How do you grip a surface where exposed hydrophobic side chains sit right beside charged ones? A binder has to cover the greasy parts while giving the polar groups something in exchange for the water they lose. That is the problem posed by this site on the phosphopantetheine-binding protein from Streptomyces sp. MUSC 14, and the binder here is an antibody Fv. All structures and binding effects below are computed estimates that would still need testing at the bench.

Target: MNWDKRFEELLREYLPFLGADVPLEDDTDLRVSGLDSLGAVELLGSLEGAYGIHFVDDVLTLDTFATPAALWQTMTRLQQKKAA

Starting Fv: VH: EVQLAESGGGLVQPGGSLRLSCAASGFTINTRSSHWVRQVTGNGLEWVSTISRRGIIFYSDSVKGRFTVSRENAKNALFLQINGLRAGDTAVYYCARGLEPSSSAFDLWGRGTLVTVSS VL: DIQMTQSPSSLSASLGDRVTITCRASQTNTFPVNWYQQKPGKAPKLLIYGNSRLQIGVPSRFSGSGSGTDFTLTISSLQPEDFATYYCQQQGIFKPPTFGQGTRLEIK

Computed backbone of the complex, before any changes:
Amino acid sequence: MNWDKRFEELLREYLPFLGADVPLEDDTDLRVSGLDSLGAVELLGSLEGAYGIHFVDDVLTLDTFATPAALWQTMTRLQQKKAA
Amino acid sequence: EVQLAESGGGLVQPGGSLRLSCAASGFTINTRSSHWVRQVTGNGLEWVSTISRRGIIFYSDSVKGRFTVSRENAKNALFLQINGLRAGDTAVYYCARGLEPSSSAFDLWGRGTLVTVSS
Amino acid sequence: DIQMTQSPSSLSASLGDRVTITCRASQTNTFPVNWYQQKPGKAPKLLIYGNSRLQIGVPSRFSGSGSGTDFTLTISSLQPEDFATYYCQQQGIFKPPTFGQGTRLEIK
């Protein structure tokens, strides 16, 4: 998965257990890396502001926050809908 | 010393109101999430309310509509306005801090303030 | 909301014993569990966060593990200061945390 630098910087703010030297991979487990429920809510707000998107109810699932790939794919889909 | 200190508890009649305060020292209140948790004597912990670092507010269903949490950065303090009090609201009320800026793991707790609703 | 059920609700143990306390969540695929210790008349104290991470100042005889719906707190060799009530804490989907009902640990 080829996400931009801004996405990675924002996501890492909510992954306190992921070492700064550890690469963020497509299948990195976000919850094991320190993302919790309150962190997920705050991350959504940050992504909405940064990318001009709105997370609708049908994407607000635990699977969306499982890995960076899952989250990025959801964001890309929402960006495409916004642009259309 | 990093601390939280609750105040404002007391004896109140059913239907009454109190305003609980939580003063933070040694850190800035809005850099972390803030929480209210209560405990009936001899019973377990019950989460009451959260205000996130960014200001997103949550309430437990048992207090929604009656309790209002707020944070006043100039006072470095968290507040809980508690209205429409019932016997079931009798408890020690703790304020607590999130471990990370956006975390529901509570790494710092105050000593609690007792609210008693007379029957 | 996710419900947390602790087992046992109370436990008597001797110094030096290995003690295990279990929390079961009502749903799978949940956020990490945290554990707290509370002594009479005191506020809770965070022991374990993120399922298994030790809070600063907590002795290494405390450990946490688990995944899915089942989570455990273990004290490898019980000490006098460990007699307390222990609570797990679970985080629901986009909801603030809920606590287990507690496990009271007493001296045998």
């Amino acid at each position: 998965m080829n996400w931009d630098k801004r996405f990675e910087e924002l996501l890492r703010e909510y992954l306190p257990f992921l070492g700064a030297d550890v690469p963020l991979e497509d299948d990195t487990d976000l919850r094991v890396s320190g993302l919790d429920s309150l962190g997920a809510v705050e991350l959504l707000g940050s992504l909405e502001g940064a990318y001009g998107i709105h997370f609708v109810d049908d994407v607000l699932t635990l699977d969306t926050f499982a890995t960076p790939a899952a989250l990025w794919q959801t964001m890309t889909r929402l960006q495409q809908k916004k642009a259309a | 010393e990093v601390q939280l200190a609750e105040s404002g508890g007391g004896l109140v009649q059913p239907g009454g109101s109190l305003r609980l305060s939580c003063a933070a020292s040694g850190f800035t209140i809005n850099t972390r999430s803030s929480h209210w948790v209560r405990q009936v004597t001899g019973n377990g912990l019950e989460w009451v309310s959260t205000i996130s670092r960014r200001g997103i507010i949550f309430y437990s269903d048992s207090v929604k509509g009656r309790f209002t949490v707020s944070r006043e950065n100039a006072k470095n303090a968290l507040f809980l306005q508690i209205n429409g009090l019932r016997a079931g609201d009798t408890a020690v009320y703790y304020c607590a801090r999130g471990l990370e800026p956006s975390s529901s793991a509570f790494d710092l707790w105050g000593r609690g303030t007792l609210v008693t609703v007379s029957s | 909301d996710i419900q947390m059920t602790q087992s046992p609700s109370s436990l008597s143990a001797s110094l030096g014993d290995r003690v295990t306390i279990t929390c079961r969540a009502s749903q799978t695929n949940t956020f990490p569990v945290n554990w707290y210790q509370q002594k009479p008349g005191k506020a809770p104290k965070l022991l374990i966060y993120g399922n298994s991470r030790l809070q600063i100042g907590v002795p290494s005889r405390f450990s946490g593990s688990g995944s899915g719906t089942d989570f455990t707190l273990t004290i490898s060799s019980l000490q006098p200061e460990d007699f307390a009530t222990y609570y797990c804490q679970q985080q629901g989907i986009f909801k603030p945390p809920t606590f287990g009902q507690g496990t009271r640990l007493e001296i045998k």

Numbering runs sequentially along each chain rather than following an antibody scheme. At the start, CDR-H2 lies against target L38, V41 and E42, CDR-H3 reaches target Y14, D36 and E42, and VL covers target F17, R31, S37 and L62.

The first mutant is R to L at VH position 54. With leucine installed, the Fv is predicted to be a superior binder. The CDR-H2 arginine hydrogen bonds to target Y14, which leucine cannot do, but the packing and backbone hydrogen bond to target E42 survive. Neighbouring VH R53 takes over the bond to Y14 and forms a salt bridge with E42, while VH P101 settles against Y14. The benefit probably comes from that rearrangement. This becomes the current lead.

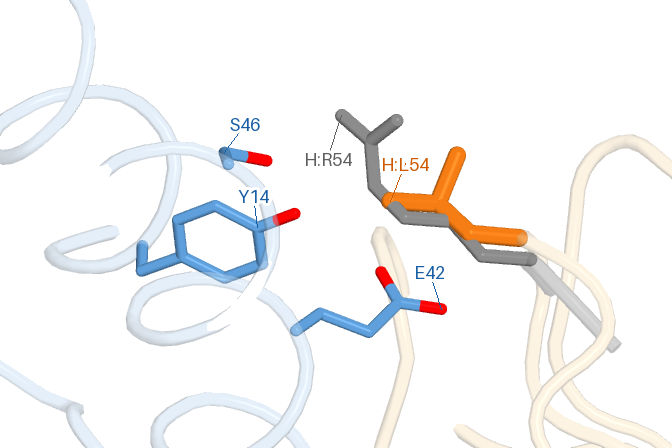
R to L at VH position 54 near target Y14, E42 and S46, with the old side chain gray, the new one orange and target residues blue. Here and below, any dashes link polar atoms that lie close in one sampled model; some don't hold up in repeat predictions, and the text doesn't count them.

Next come I to V at VH position 56, R to I at VL position 53 and F to D at VL position 94: a far worse binder, by prediction. No reliable pose emerges, so only the old contacts can guide us. VH I56 touches target V41 and E42, VL R53 rests on target F17, and VL F94 lies among target A40, V41, L44, L60 and F65. A carboxylate in that hydrophobic patch is my main suspect, though no substitution is isolated. The current lead stays.

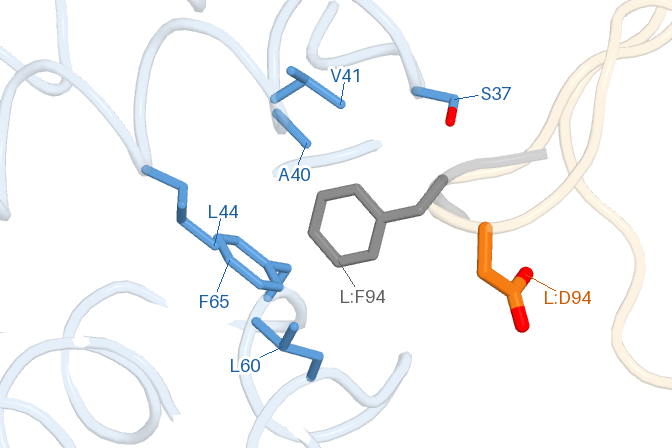
F to D at VL position 94, laid onto the earlier pose, with target S37, A40, V41, L44, L60 and F65.

For S to G at VH position 103, the prediction is a regression from the current lead. This CDR-H3 serine hydrogen bonds to target D36, whereas glycine only grazes D36 and L38. Adjacent VH S102 also loses its packing against target L38 and E42. Removing the hydroxyl likely costs the aspartate a partner and may loosen the loop, so serine stays.

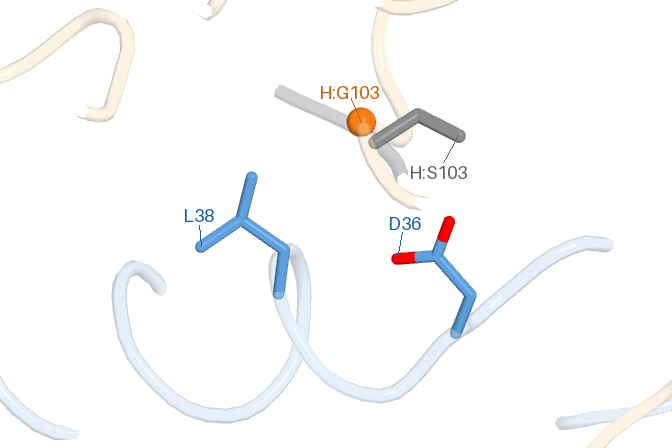
S to G at VH position 103, with target D36 and L38.

According to the structural model, combining L to I at VH position 54, G to K at VL position 50 and R to H at VL position 53 decreases binding. Isoleucine keeps the contacts with target E42, and histidine still lies on target F17. The CDR-L2 lysine even adds packing against target F17, G34 and D36 and a bond to the G34 backbone, where glycine has no steady contact. The contacts don't explain this loss, and the set is dropped.

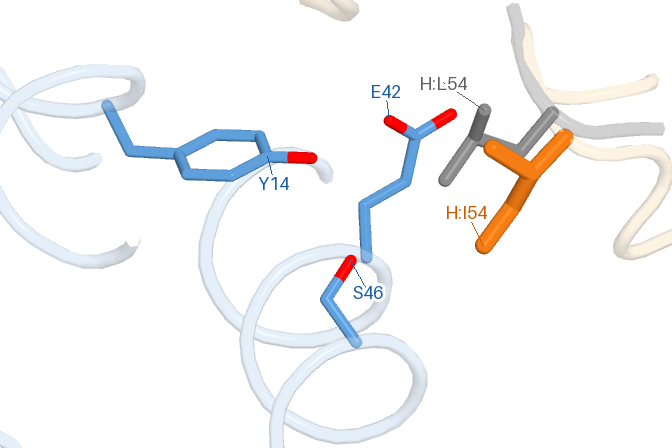
L to I at VH position 54, with target Y14, E42 and S46.

Together, L to R at VH position 54, S to P at VH position 104 and T to R at VL position 30 render the modelled Fv far less sticky. It cannot be placed with confidence. In the current lead, the VH S104 backbone bonds to target D36, and proline, with its rigid ring and missing amide hydrogen, could disrupt that. VL T30 only brushes target R31 and L62, but arginine there might repel R31. The starting design already accommodates VH R54, so that reversion is unlikely to be the whole story. None is kept.

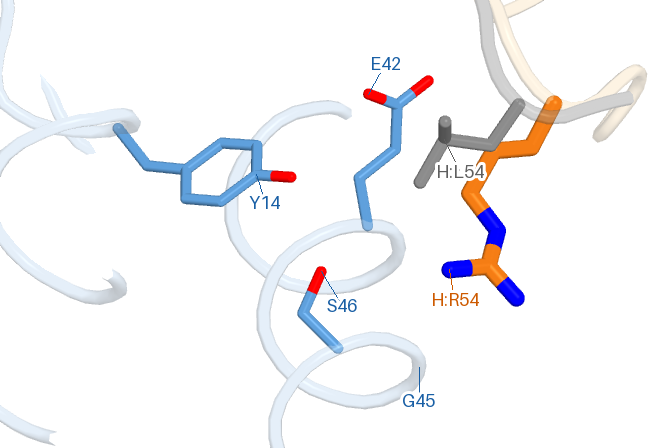
L to R at VH position 54, with target Y14, E42, G45 and S46.

Put in S to T at VH position 33, P to F at VH position 101 and Y to D at VL position 49, and the Fv is expected to bind far less readily. Again there is no trustworthy pose. Beforehand, VH S33 skims target L38, VH P101 sits against target Y14, and VL Y49 meets target F17. Phenylalanine might reshape CDR-H3, and aspartate is a poor partner for an aromatic face, but the effects can't be separated. The current lead stands.

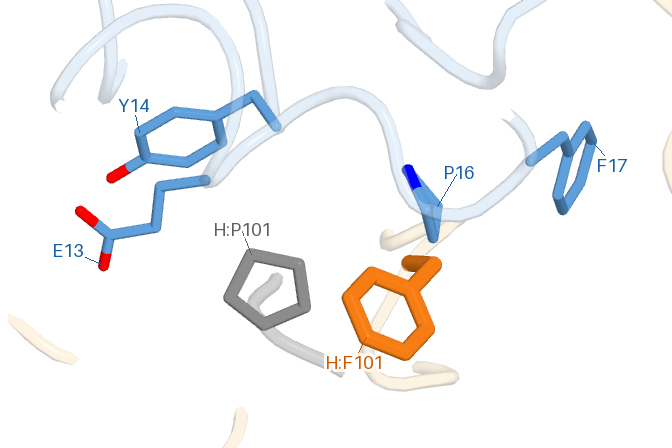
P to F at VH position 101, laid onto the earlier pose, with target E13, Y14, P16 and F17.

With S to Q at VH position 52 installed, the prediction is a far inferior binder. The CDR-H2 serine tucks against target L38 and E42 and hydrogen bonds to E42. Glutamine can form hydrogen bonds too, yet this mutant has no convincing bound arrangement. I infer that the longer side chain doesn't fit, and serine is retained.

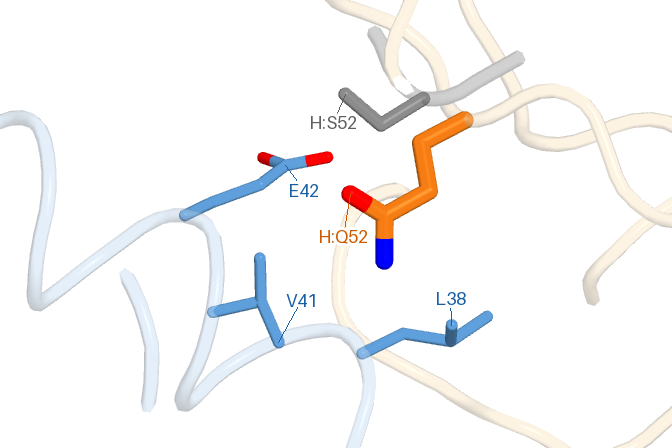
S to Q at VH position 52, with target L38, V41 and E42.

F to W at VL position 31: a better predicted binder. The CDR-L1 phenylalanine already contacts target R31, L35, D36, S37 and L62. Tryptophan keeps all of these and reaches target A40, suggesting that the larger ring fills this surface more completely. It joins the current lead.

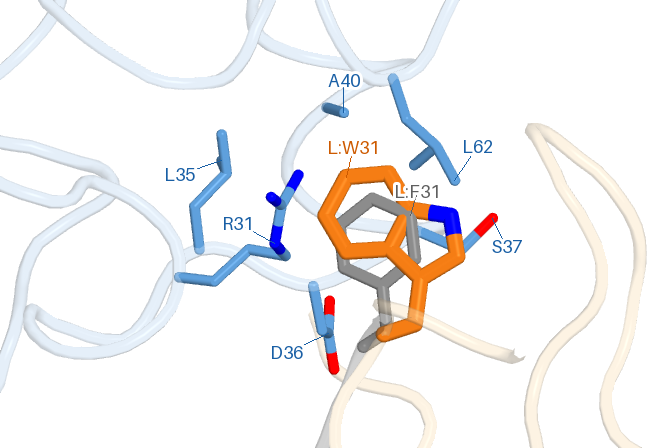
F to W at VL position 31, with target R31, L35, D36, S37, A40 and L62.

In VL, T to F at position 30, G to D at position 92 and I to M at position 93 give a computed improvement on the current lead. F30 keeps threonine's contacts with target R31 and extends onto target L62 and F65. In CDR-L3, D92 loses glycine's backbone bond to target S37, but M93 makes one, and lies against target S37 and L38 where isoleucine met L62.

The surroundings shift too. VH F58 gains target L38, VH S102 forms a backbone-to-backbone bond with target G39, VL W31 trades target L62 for F65, and VL F94 loses its bond to target S37 and its contact with A40. Broader hydrophobic coverage may explain the gain, but the credit belongs to the set, and all three carry forward.

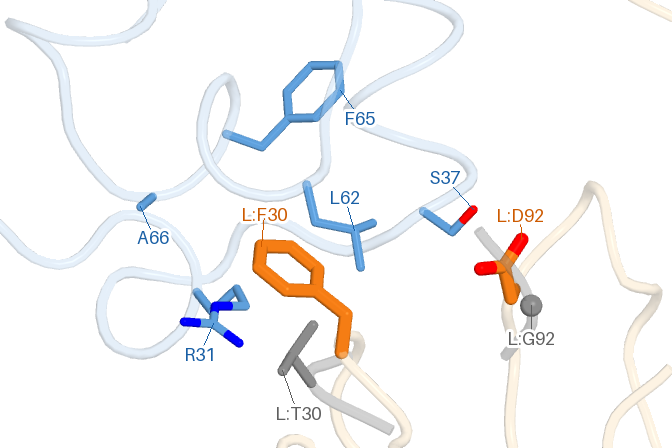
T to F at VL position 30 and G to D at VL position 92, with target R31, S37, L62, F65 and A66.

In the structural model, W to F at VL position 31 decreases binding. The smaller ring no longer reaches target F65. VH F58 also lets go of target L38, and VH S102 of target G39. New bonds to target S37 from VH S104 and VL Q91 apparently don't compensate. Tryptophan stays, now favored in two backgrounds.

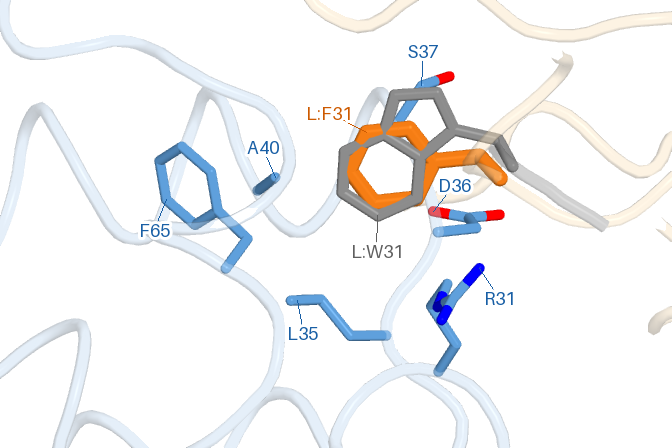
W to F at VL position 31, with target R31, L35, D36, S37, A40 and F65.

T to I at VH position 50 is predicted to make the Fv less sticky. Both side chains touch target L38, so the extra hydrophobicity finds no new partner. Meanwhile VH F58 loses L38, VH S102 loses its bond to target G39, and VL P32 leaves target R31. The added bulk may nudge the interface apart. Threonine remains.

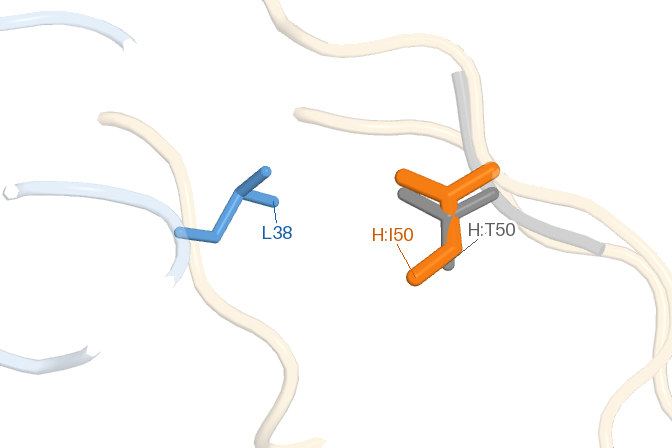
T to I at VH position 50, with target L38.

Introduce I to V at VH position 56, S to L at VH position 103 and Y to R at VL position 49, and the Fv is expected to bind less readily. Valine hardly reaches target V41 and loses E42, while arginine only skims target F17, which tyrosine lies against. Leucine replaces the hydrogen bond to target D36 with nonpolar contact. That fits the earlier glycine result, although any of the three could contribute. All are discarded.

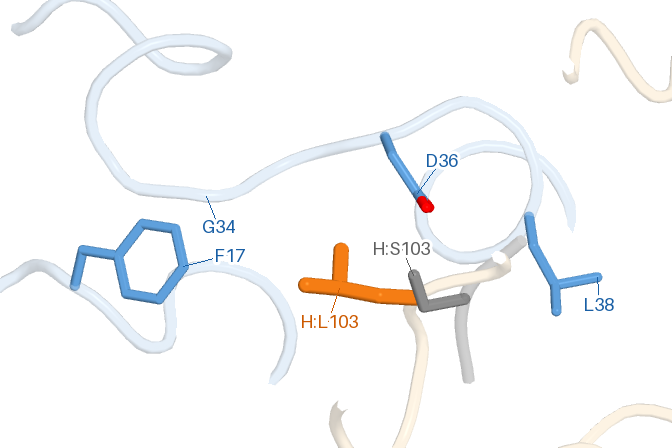
S to L at VH position 103, with target F17, G34, D36 and L38.

With Y to I at VL position 49 in place, the Fv is predicted to be a roughly equivalent binder. Isoleucine at this framework position meets target F17 as tyrosine does, with gains and losses elsewhere. Nonpolar contact seems sufficient here, with or without a ring. The current lead keeps tyrosine.

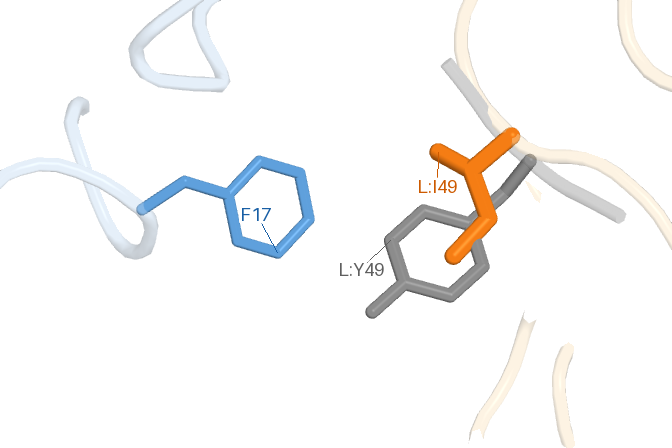
Y to I at VL position 49, with target F17.

P to A at VL position 32: essentially no change in computed binding. The CDR-L1 proline touches target R31, while alanine has no steady contact. CDR-H2 loses some packing against target L38 and V41, but VL W31 gains target L62 and a bond to the L35 backbone. These shifts may cancel, and proline stays.

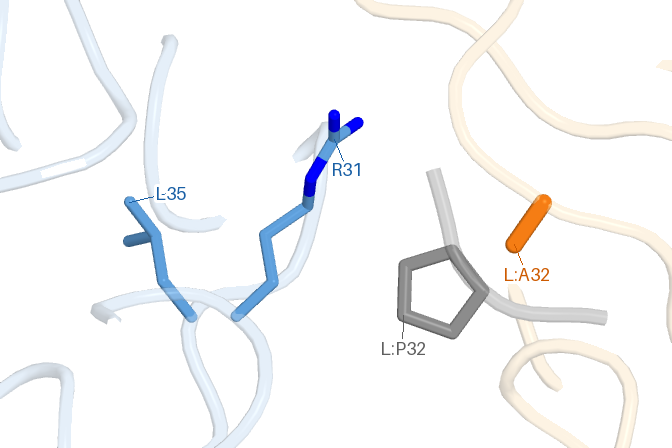
P to A at VL position 32, with target R31 and L35.

For F to L at VH position 58, F to Y at VL position 30 and W to F at VL position 31, the prediction is a regression from the current lead. VH F58 covers target L38 and V41, whereas leucine scarcely reaches L38. VL Y30 gains a bond to the target L62 backbone but loses F65, and VL F31 gives up target L35 and F65. Reduced hydrophobic coverage is a plausible cause, though only the position 31 substitution has been tested alone. The set is not kept.

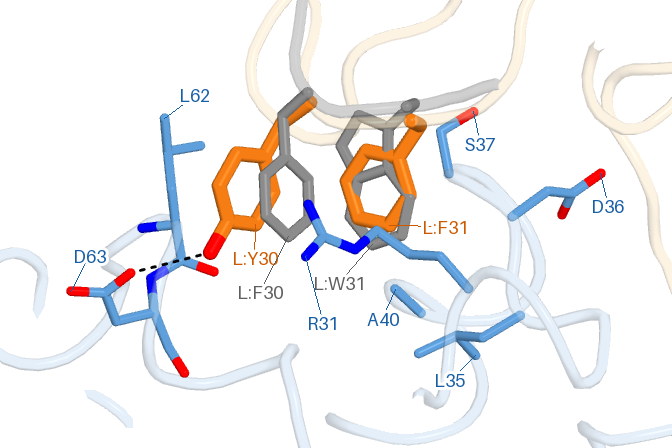
W to F at VL position 31 and F to Y at VL position 30, with target R31, L35, D36, S37, A40, L62 and D63.

The best design overall carries R to L at VH position 54 and, in VL, T to F at position 30, F to W at position 31, G to D at position 92 and I to M at position 93. It is predicted to bind far better than the start, with a confidently modelled interface.

Final Fv: VH: EVQLAESGGGLVQPGGSLRLSCAASGFTINTRSSHWVRQVTGNGLEWVSTISRLGIIFYSDSVKGRFTVSRENAKNALFLQINGLRAGDTAVYYCARGLEPSSSAFDLWGRGTLVTVSS VL: DIQMTQSPSSLSASLGDRVTITCRASQTNFWPVNWYQQKPGKAPKLLIYGNSRLQIGVPSRFSGSGSGTDFTLTISSLQPEDFATYYCQQQDMFKPPTFGQGTRLEIK

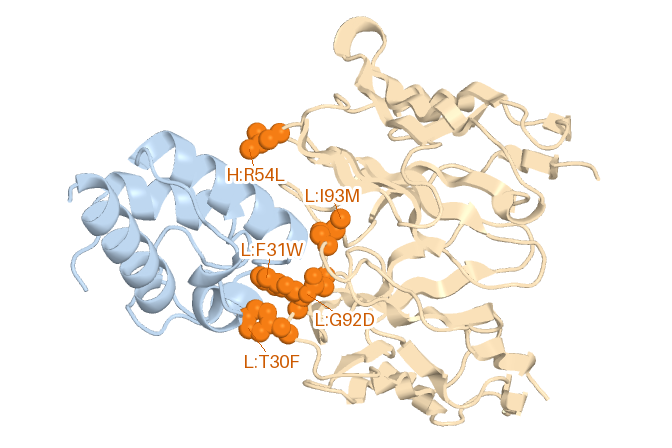
The whole final complex, with the target pale blue, the binder pale orange and side chains that differ from the start as orange spheres.

So what does this target want? The predictions favor small polar residues at its acidic groups: VH S52 and S102 at target E42, and VH S103 and the S104 backbone at target D36. They prefer leucine at VH position 54, beside a VH R53 that forms salt bridges with target E13 and E42. Across the surface from target R31 to F65, they favor tryptophan at VL position 31, with VL F30, D92 and M93 supported as a group. Target L38 and V41 are covered by nonpolar side chains, including VH I56, VH F58 and VL F94. There is latitude at VL position 49 for tyrosine or isoleucine, and at VL position 32 for proline or alanine.

The predictions argue against extra bulk at VH positions 50 and 52, losing the hydroxyl at VH position 103, and shrinking the ring at VL position 31. Charge at VL positions 49 or 94 and proline at VH position 104 also look risky, though that evidence comes only from combined mutants.